Researcher: A phenylalanine lies close to two isoleucines on a helix of our target, a bacterial nucleotidyltransferase, and a nanobody is designed to cover that patch.

The target sequence is: MALRQEILSTLKQAKNALTDRYGIQALALFGSYSREDANTDSDVDILVELKSPIGIRFIDLADELETLLHRKVDLVSRNGIKPKYFASIERDLIYV

The starting nanobody is: QVKLEESGGGLVQAGGSLRLSCAASGRTSSIYLMGWFRQTPGKERELVAAIFRRGRFPHYADSVKGRFTISRDNAKSTVYLQMNSLKPEDTAVYYCAARIFLSSRLYWGPGTQVTVSS

Backbone model:
């Protein structure tokens, strides 16, 4: 199984539980793992759309994703990205 | 082992600016996330801003978006919080925190007081 597909499968399997716990409206992979050009130093870039702000639990969500994937995670909330930066990642987004 | 030390706190008039610094020492290469929290007496610490090691998309609390900017200098193992347009409700002890990859623990600094007078 390709590494991208392994990550996507893990996120897809976890999505319902994460949604219930954190109020997720959308969960997506982007960046080098989505493009399949990641190296050993690459973080897994994950976009999350949240129904409402979750405060410190944003860090808990990132930790949970890190544990599930056994990789460093760069977690980004949809509401926190400036429109210009969102346009730069939009082509890479793979929603689960 | 990671040790954190904040600096830059103080007293400032409403509308003013302060820049906080947090220097990390120890096993700093293992730090994947750093952030700033704040606490007023009798309340829980609240997340102000967080930044992952690449620093591309910082996360901010809604109450500080557009006014505060978090940044990170990995060469110096230091995180900064530029606080602009300060309001009396920003008055708090500000804590630096760090998370190590696959650790269940946040490491905390001793905190620095920020007081915003009207």

How does it sit?

Modeller: Every structure and binding effect here is predicted rather than measured. Numbering runs sequentially along each chain, without an antibody scheme. That phenylalanine is the target's Phe58, and the binder's CDR2 lies against it. Binder Leu33 and the framework residues Phe37 and Leu47 cover the target's Ile56 and Ile59 between them, while CDR1 and CDR3 meet its acidic Asp63 and Glu66.

Researcher: The first mutant combines R53Y and L102R. Binder Arg53, in CDR2, forms salt bridges with the target's Asp41 and Asp43, despite lying against its Lys72. Leu102, in CDR3, touches target Glu66 and hydrogen-bonds to it through the backbone. What happens?

Modeller: The modelled interface deteriorates. Tyr53 finds no lasting partner, and Arg102 bonds to the backbone of target His70 instead. Losing a positive charge beside the aspartates is a plausible cause, but the two changes cannot be separated. The starting nanobody remains the working design.

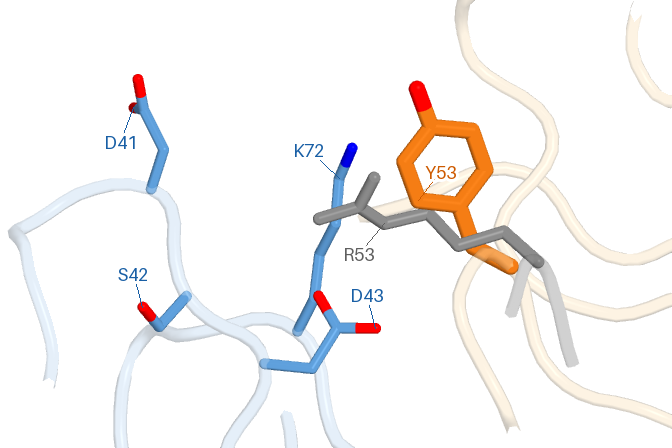
R53Y beside target Asp41, Asp43 and Lys72, with the old side chain gray, the new one orange and target residues blue. The close-ups each come from a single predicted structure, whose polar contacts are dashed; the discussion ignores those that don't recur across predictions.

Researcher: What about F57Y with H59L, both in CDR2? Binder Phe57 rests among the target's Phe30, Val76, Ile81 and Tyr85, and binder His59 leans on target Phe58.

Modeller: The pair is computed to be strongly unfavorable. No reliable binding arrangement emerges, so there are no new contacts to interpret. The added hydroxyl, the lost histidine ring or both could be responsible.

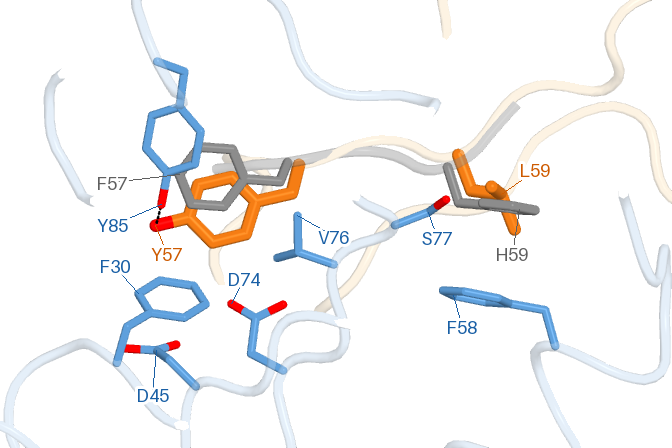
F57Y and H59L near target Phe30, Phe58, Val76 and Tyr85.

Researcher: Binder Phe52, also in CDR2, nestles against the target's Phe58, Ala62, Asp74 and Leu75. How does F52E fare?

Modeller: The modelled interface deteriorates sharply, and the nanobody's position becomes uncertain. Glutamate would put a negative charge in a largely nonpolar spot beside target Asp74, probably a poor substitute for the ring.

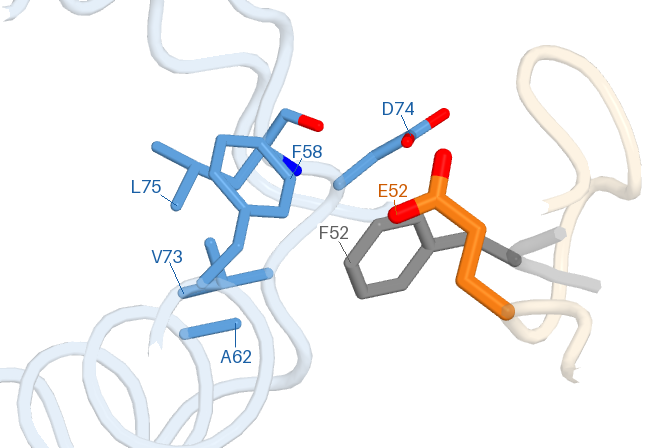
F52E among target Phe58, Ala62, Asp74 and Leu75.

Researcher: In CDR3, Phe101 lies across the target's Glu66, His70, Arg71 and Lys72. What does F101K do?

Modeller: It is computed to be unfavorable, with no trustworthy placement of the binder. Charged residues still offer nonpolar stems for a ring to lie on. Lysine may cover them poorly, and it brings a positive charge toward target Arg71 and Lys72.

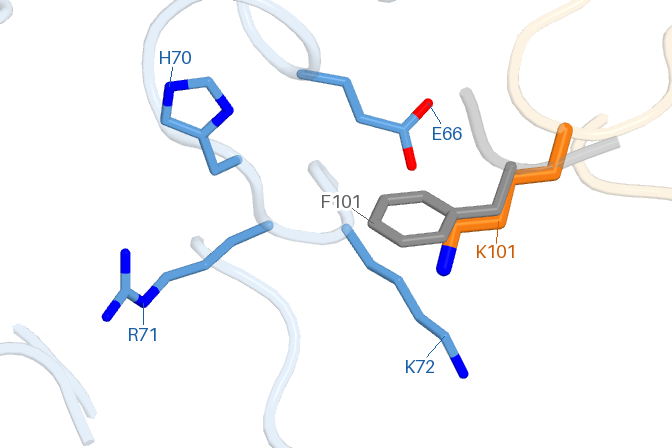
F101K with target Glu66, His70, Arg71 and Lys72.

Researcher: And S29F? Binder Ser29, in CDR1, has no persistent contact with the target.

Modeller: The modelled interface is essentially unchanged. Phe29 makes no lasting contact either, so it is probably too distant to matter. A salt bridge appears between binder Arg56 and target Asp74 without a net benefit, and Ser29 stays.

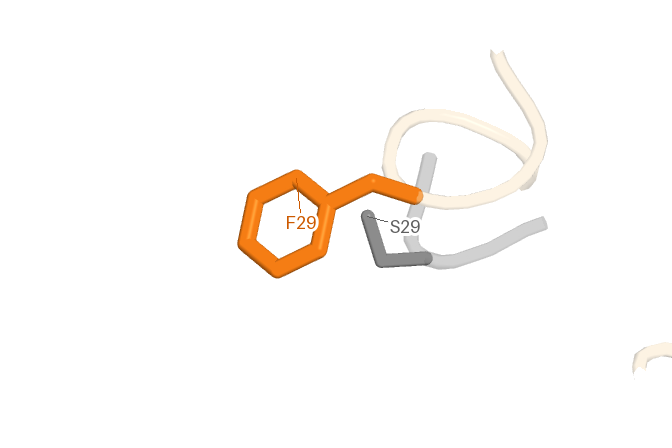
S29F, with no target residue near enough to be drawn.

Researcher: F101L puts leucine where the binder's ring meets the target's Glu66 and His70 to Lys72. What is predicted?

Modeller: A large deterioration, with no dependable model of the complex. Leucine is nonpolar too, which suggests that this surface needs the breadth of a flat ring as well.

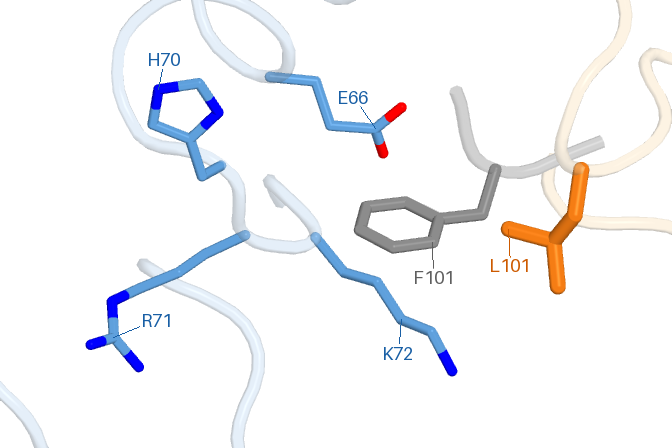
F101L facing target Glu66, His70, Arg71 and Lys72.

Researcher: What about F52R, replacing the binder ring that touches target Phe58, Ala62, Asp74 and Leu75?

Modeller: That change is computed to be highly unfavorable, and the docking is again unresolved. Arginine could in principle pair with target Asp74, but both charges now fare badly here, pointing to a need for nonpolar packing.

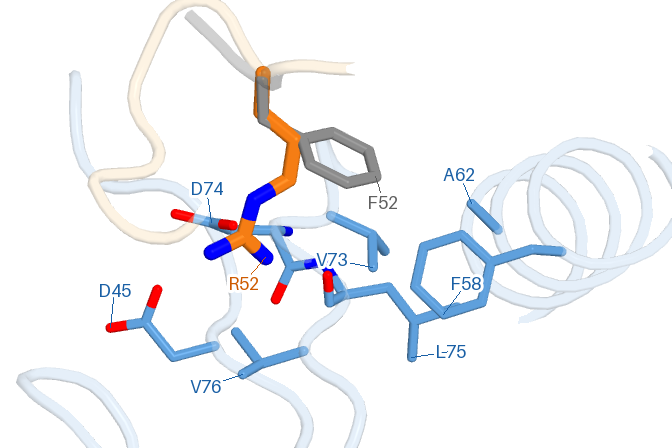
F52R laid onto the earlier design's pose, near target Phe58, Asp74 and Leu75.

Researcher: Another mutant joins Y32Q with F52G. Binder Tyr32, in CDR1, hydrogen-bonds to target Asp63 and touches Glu66, while Phe52 fills the space by target Phe58 and Leu75.

Modeller: The modelled interface deteriorates greatly, leaving no convincing bound arrangement. Glycine removes the side chain at 52 entirely, which could suffice given the other substitutions there. This mutant cannot tell us what Gln32 does alone.

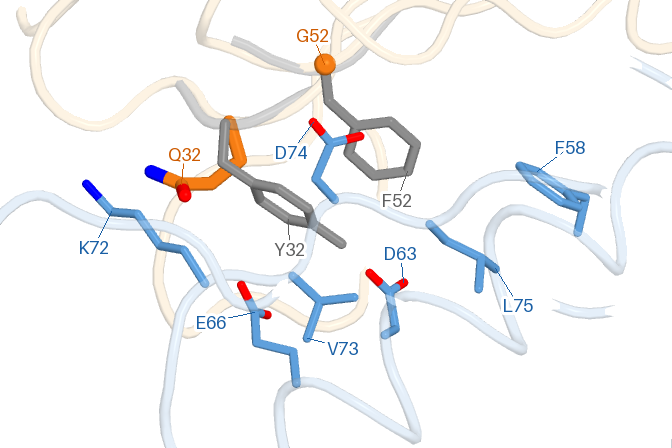
F52G and Y32Q laid onto the earlier design's pose, near target Phe58, Asp63, Glu66 and Leu75.

Researcher: How does F101S do, with serine in place of the binder ring spanning target Glu66 and His70 to Lys72?

Modeller: It comes out unfavorable in the computation. Ser101 only grazes the target's Glu66 and Lys72, and is presumably too small to cover that surface. Binder His59 gains a hydrogen bond to target Ser77, while binder Leu47 loses touch with target Ile56.

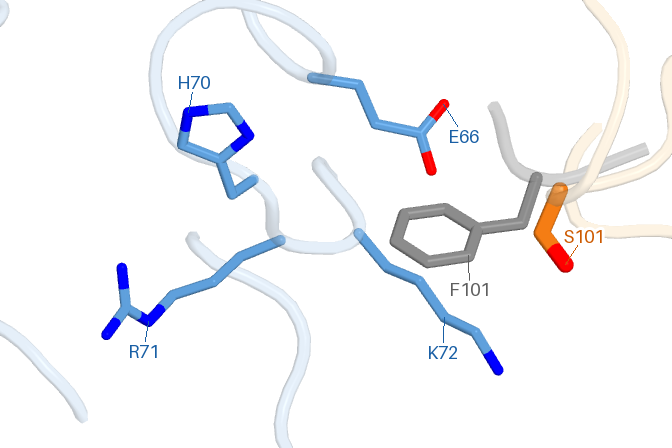
F101S alongside target Glu66, His70, Arg71 and Lys72.

Researcher: Binder Arg99, in CDR3, lies against target Asp63 and forms a salt bridge with it. What comes of R99K?

Modeller: The modelled interface improves. Lys99 keeps those contacts and also pairs with target Glu66. Its compact charged tip may fit between the two acids better than arginine's broad one. R99K enters the working design.

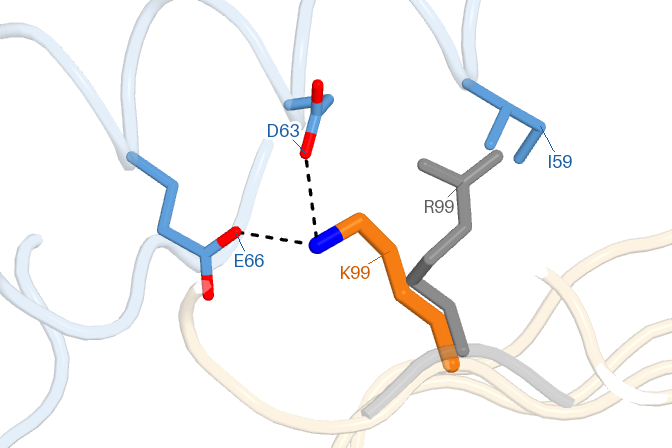
R99K near target Ile59, Asp63 and Glu66.

Researcher: On that background, what does F57A do? The binder's ring touches target Phe30, Val76, Ile81 and Tyr85.

Modeller: The change is computed to be unfavorable. Ala57 still reaches the target's Val76 and Tyr85 but loses Phe30 and Ile81, probably leaving the hollow underfilled. Binder Arg56 settles against target Tyr85 without making up the loss.

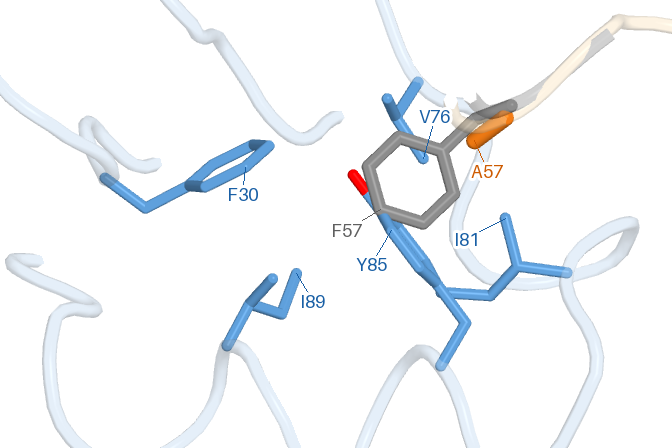
F57A among target Phe30, Val76, Ile81 and Tyr85.

Researcher: And F57H with L102N? Binder Phe57 occupies that same hollow, and Leu102 has its packing and backbone hydrogen bond with target Glu66.

Modeller: Together they improve the modelled interface, and both join the working design. His57 loses target Phe30, keeps Val76, Ile81 and Tyr85, and hydrogen-bonds to the backbone of Lys82. Asn102 retains only the backbone bond. New hydrogen bonds also link binder Tyr32 to target Glu66, binder Arg54 to the backbone of target Asp41, and binder Ser104 to target Asp63. A ring that both fills and bonds may suit this hollow, though neither change can be credited alone.

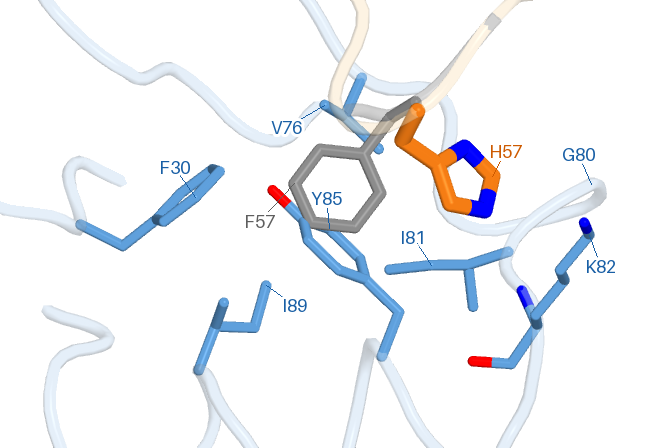
F57H with target Val76, Ile81, Lys82 and Tyr85.

Researcher: K99R restores arginine where the binder's lysine pairs with target Asp63 and Glu66. How does it do in these surroundings?

Modeller: Here the modelled interface deteriorates steeply. Arg99 pairs with Asp63 alone. Binder Tyr32 also loses its bond to target Glu66, Arg53 its salt bridge to target Asp41, and His57 its bond to target Lys82. Lysine may therefore help seat the whole nanobody, and it stays.

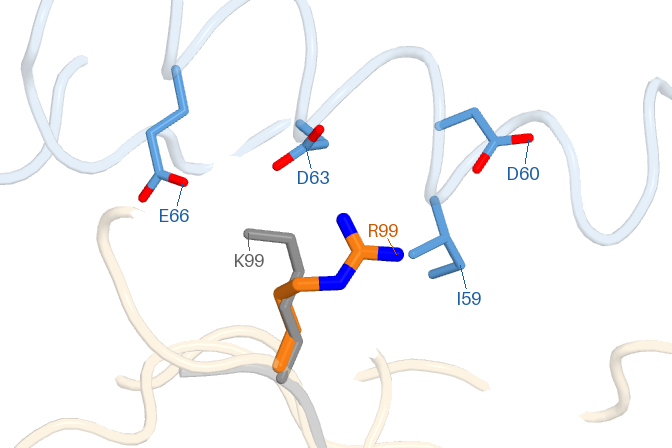
K99R beside target Asp63 and Glu66.

Researcher: What about R53K? Binder Arg53 bridges the target's Asp41 and Asp43, bonds to the Asp41 backbone and rests against Lys72.

Modeller: This swap is computed to be unfavorable. Lys53 loses those interactions and is left near the like charge of target Lys72. Arginine's longer reach and forked hydrogen-bonding group appear to matter, beyond its charge.

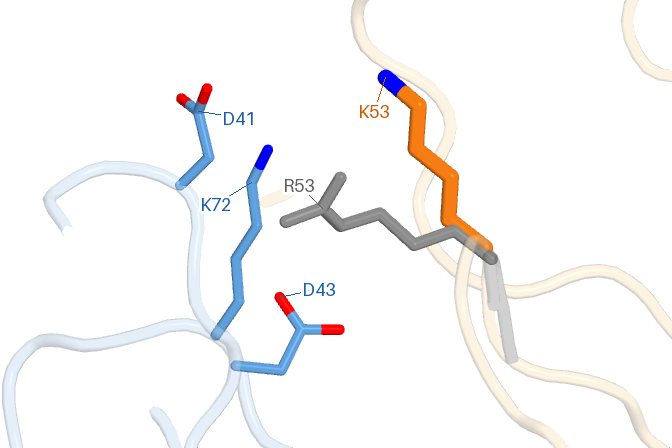
R53K near target Asp41, Asp43 and Lys72.

Researcher: Now take Y32Q by itself. In the working design, binder Tyr32 touches target Glu66 and hydrogen-bonds to it.

Modeller: The modelled interface improves, and Y32Q is carried forward. Gln32 switches partners, hydrogen-bonding to target Asp43 and the backbone of Val73 while lying along Lys72. Its flexible amide seems well suited to those polar groups. Target Ile59 trades contact with binder Leu47 for Phe37, and binder Asn102 loses its backbone bond. The earlier deterioration with Y32Q probably reflects F52G, although the background also differs.

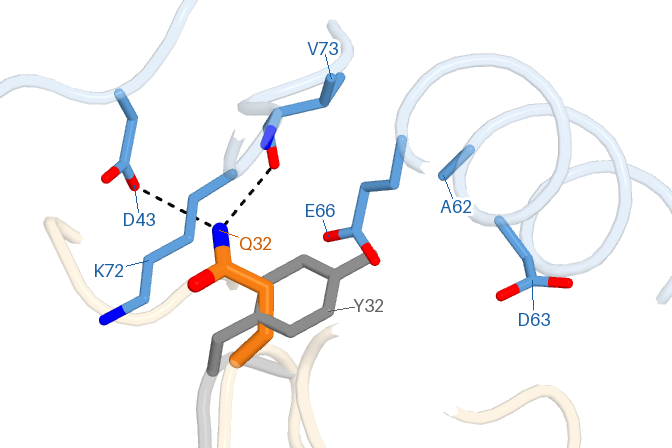
Y32Q with target Asp43, Glu66, Lys72 and Val73.

Researcher: What of Q32T with S104D? Binder Gln32 bonds to target Asp43 and Val73, and Ser104, in CDR3, bonds to target Asp63.

Modeller: The combination is computed to be unfavorable. Thr32 touches target Lys72 and bonds to Glu66 instead, while Asp104 only brushes Asp63. Binder Phe37 and Leu47 also lose contacts with the target's isoleucines. Threonine's short reach or repulsion between the aspartates could each contribute.

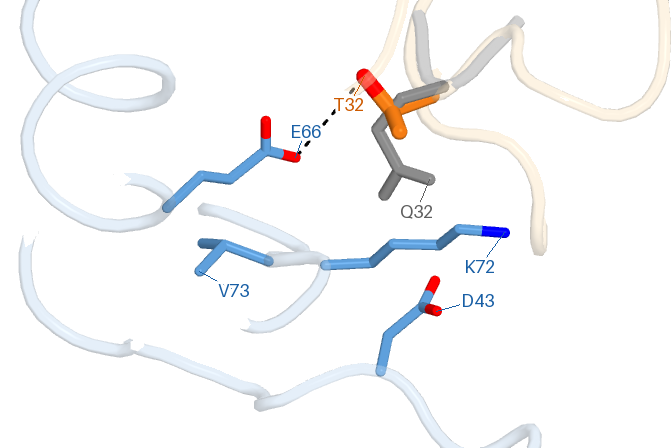
Q32T near target Asp43, Glu66, Lys72 and Val73.

Researcher: How about F101W with S103N, both in CDR3? Binder Phe101 now covers target Glu66, Arg71 and Lys72, and Ser103 only skims target Asp63.

Modeller: The modelled interface holds about level. Trp101 covers the same residues and Asn103 remains marginal, while binder Arg53 stops resting against target Lys72. That fits a preference for an aromatic ring at 101, with no evident reward for extra size. Neither change is kept.

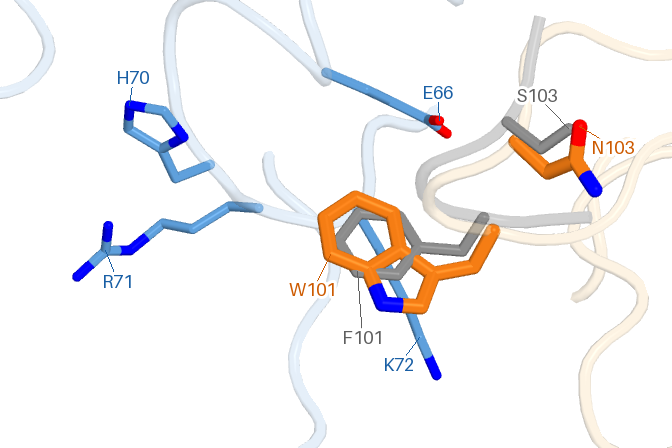
F101W and S103N, shown with target Glu66, His70, Arg71 and Lys72.

Researcher: And H59V, where the binder's histidine leans on target Phe58?

Modeller: It is computed to be very unfavorable. Val59 still touches Phe58, so the local contacts do not explain the size of the effect. Binder Leu47 loses target Ile56, Arg53 stops resting on target Lys72, and Arg54 loses its bond to the backbone of target Asp41, hinting that histidine helps position the binder.

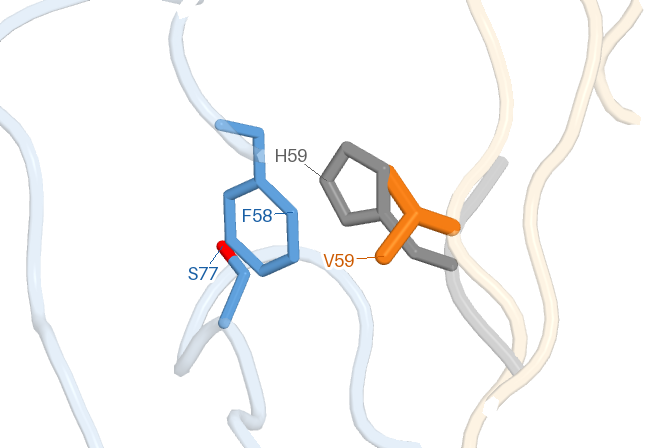
H59V beside target Phe58 and Ser77.

Researcher: Which design comes out best overall?

Modeller: The one carrying Y32Q, F57H, R99K and L102N. Its modelled interface is greatly improved over the start and is predicted with confidence.

Its sequence is: QVKLEESGGGLVQAGGSLRLSCAASGRTSSIQLMGWFRQTPGKERELVAAIFRRGRHPHYADSVKGRFTISRDNAKSTVYLQMNSLKPEDTAVYYCAAKIFNSSRLYWGPGTQVTVSS

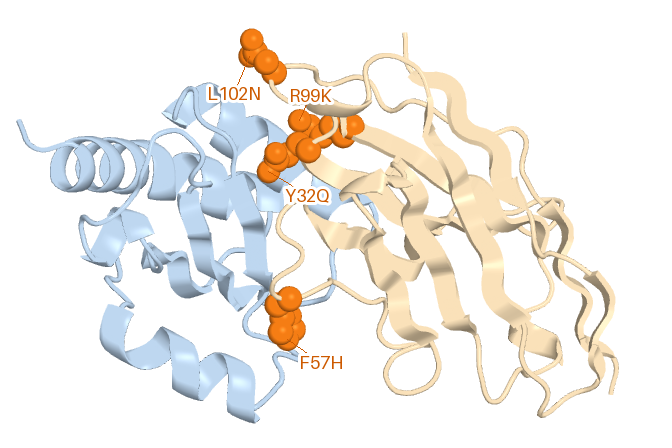
The whole final complex, with the target pale blue, the binder pale orange and side chains that differ from the start as orange spheres.

Researcher: So what does this target want from a binder?

Modeller: The predictions favor rings over its nonpolar surfaces: binder Phe52 and His59 at target Phe58, a ring such as His57 by target Val76, Ile81 and Tyr85, and an aromatic residue at 101 across target Glu66, Arg71 and Lys72. Binder Leu33, Phe37 and Leu47 cover the target's isoleucines, though no mutant tests them.

Around that core, they favor polar side chains matched in shape to the target's acids: binder Arg53 for Asp41 and Asp43, Lys99 for Asp63 and Glu66, and Gln32 for Asp43 and the Val73 backbone. They disfavor charge at 52, small or aliphatic replacements for the rings, and possibly an acid facing target Asp63. They also warn against treating lysine and arginine as interchangeable, since binder positions 53 and 99 prefer opposite choices.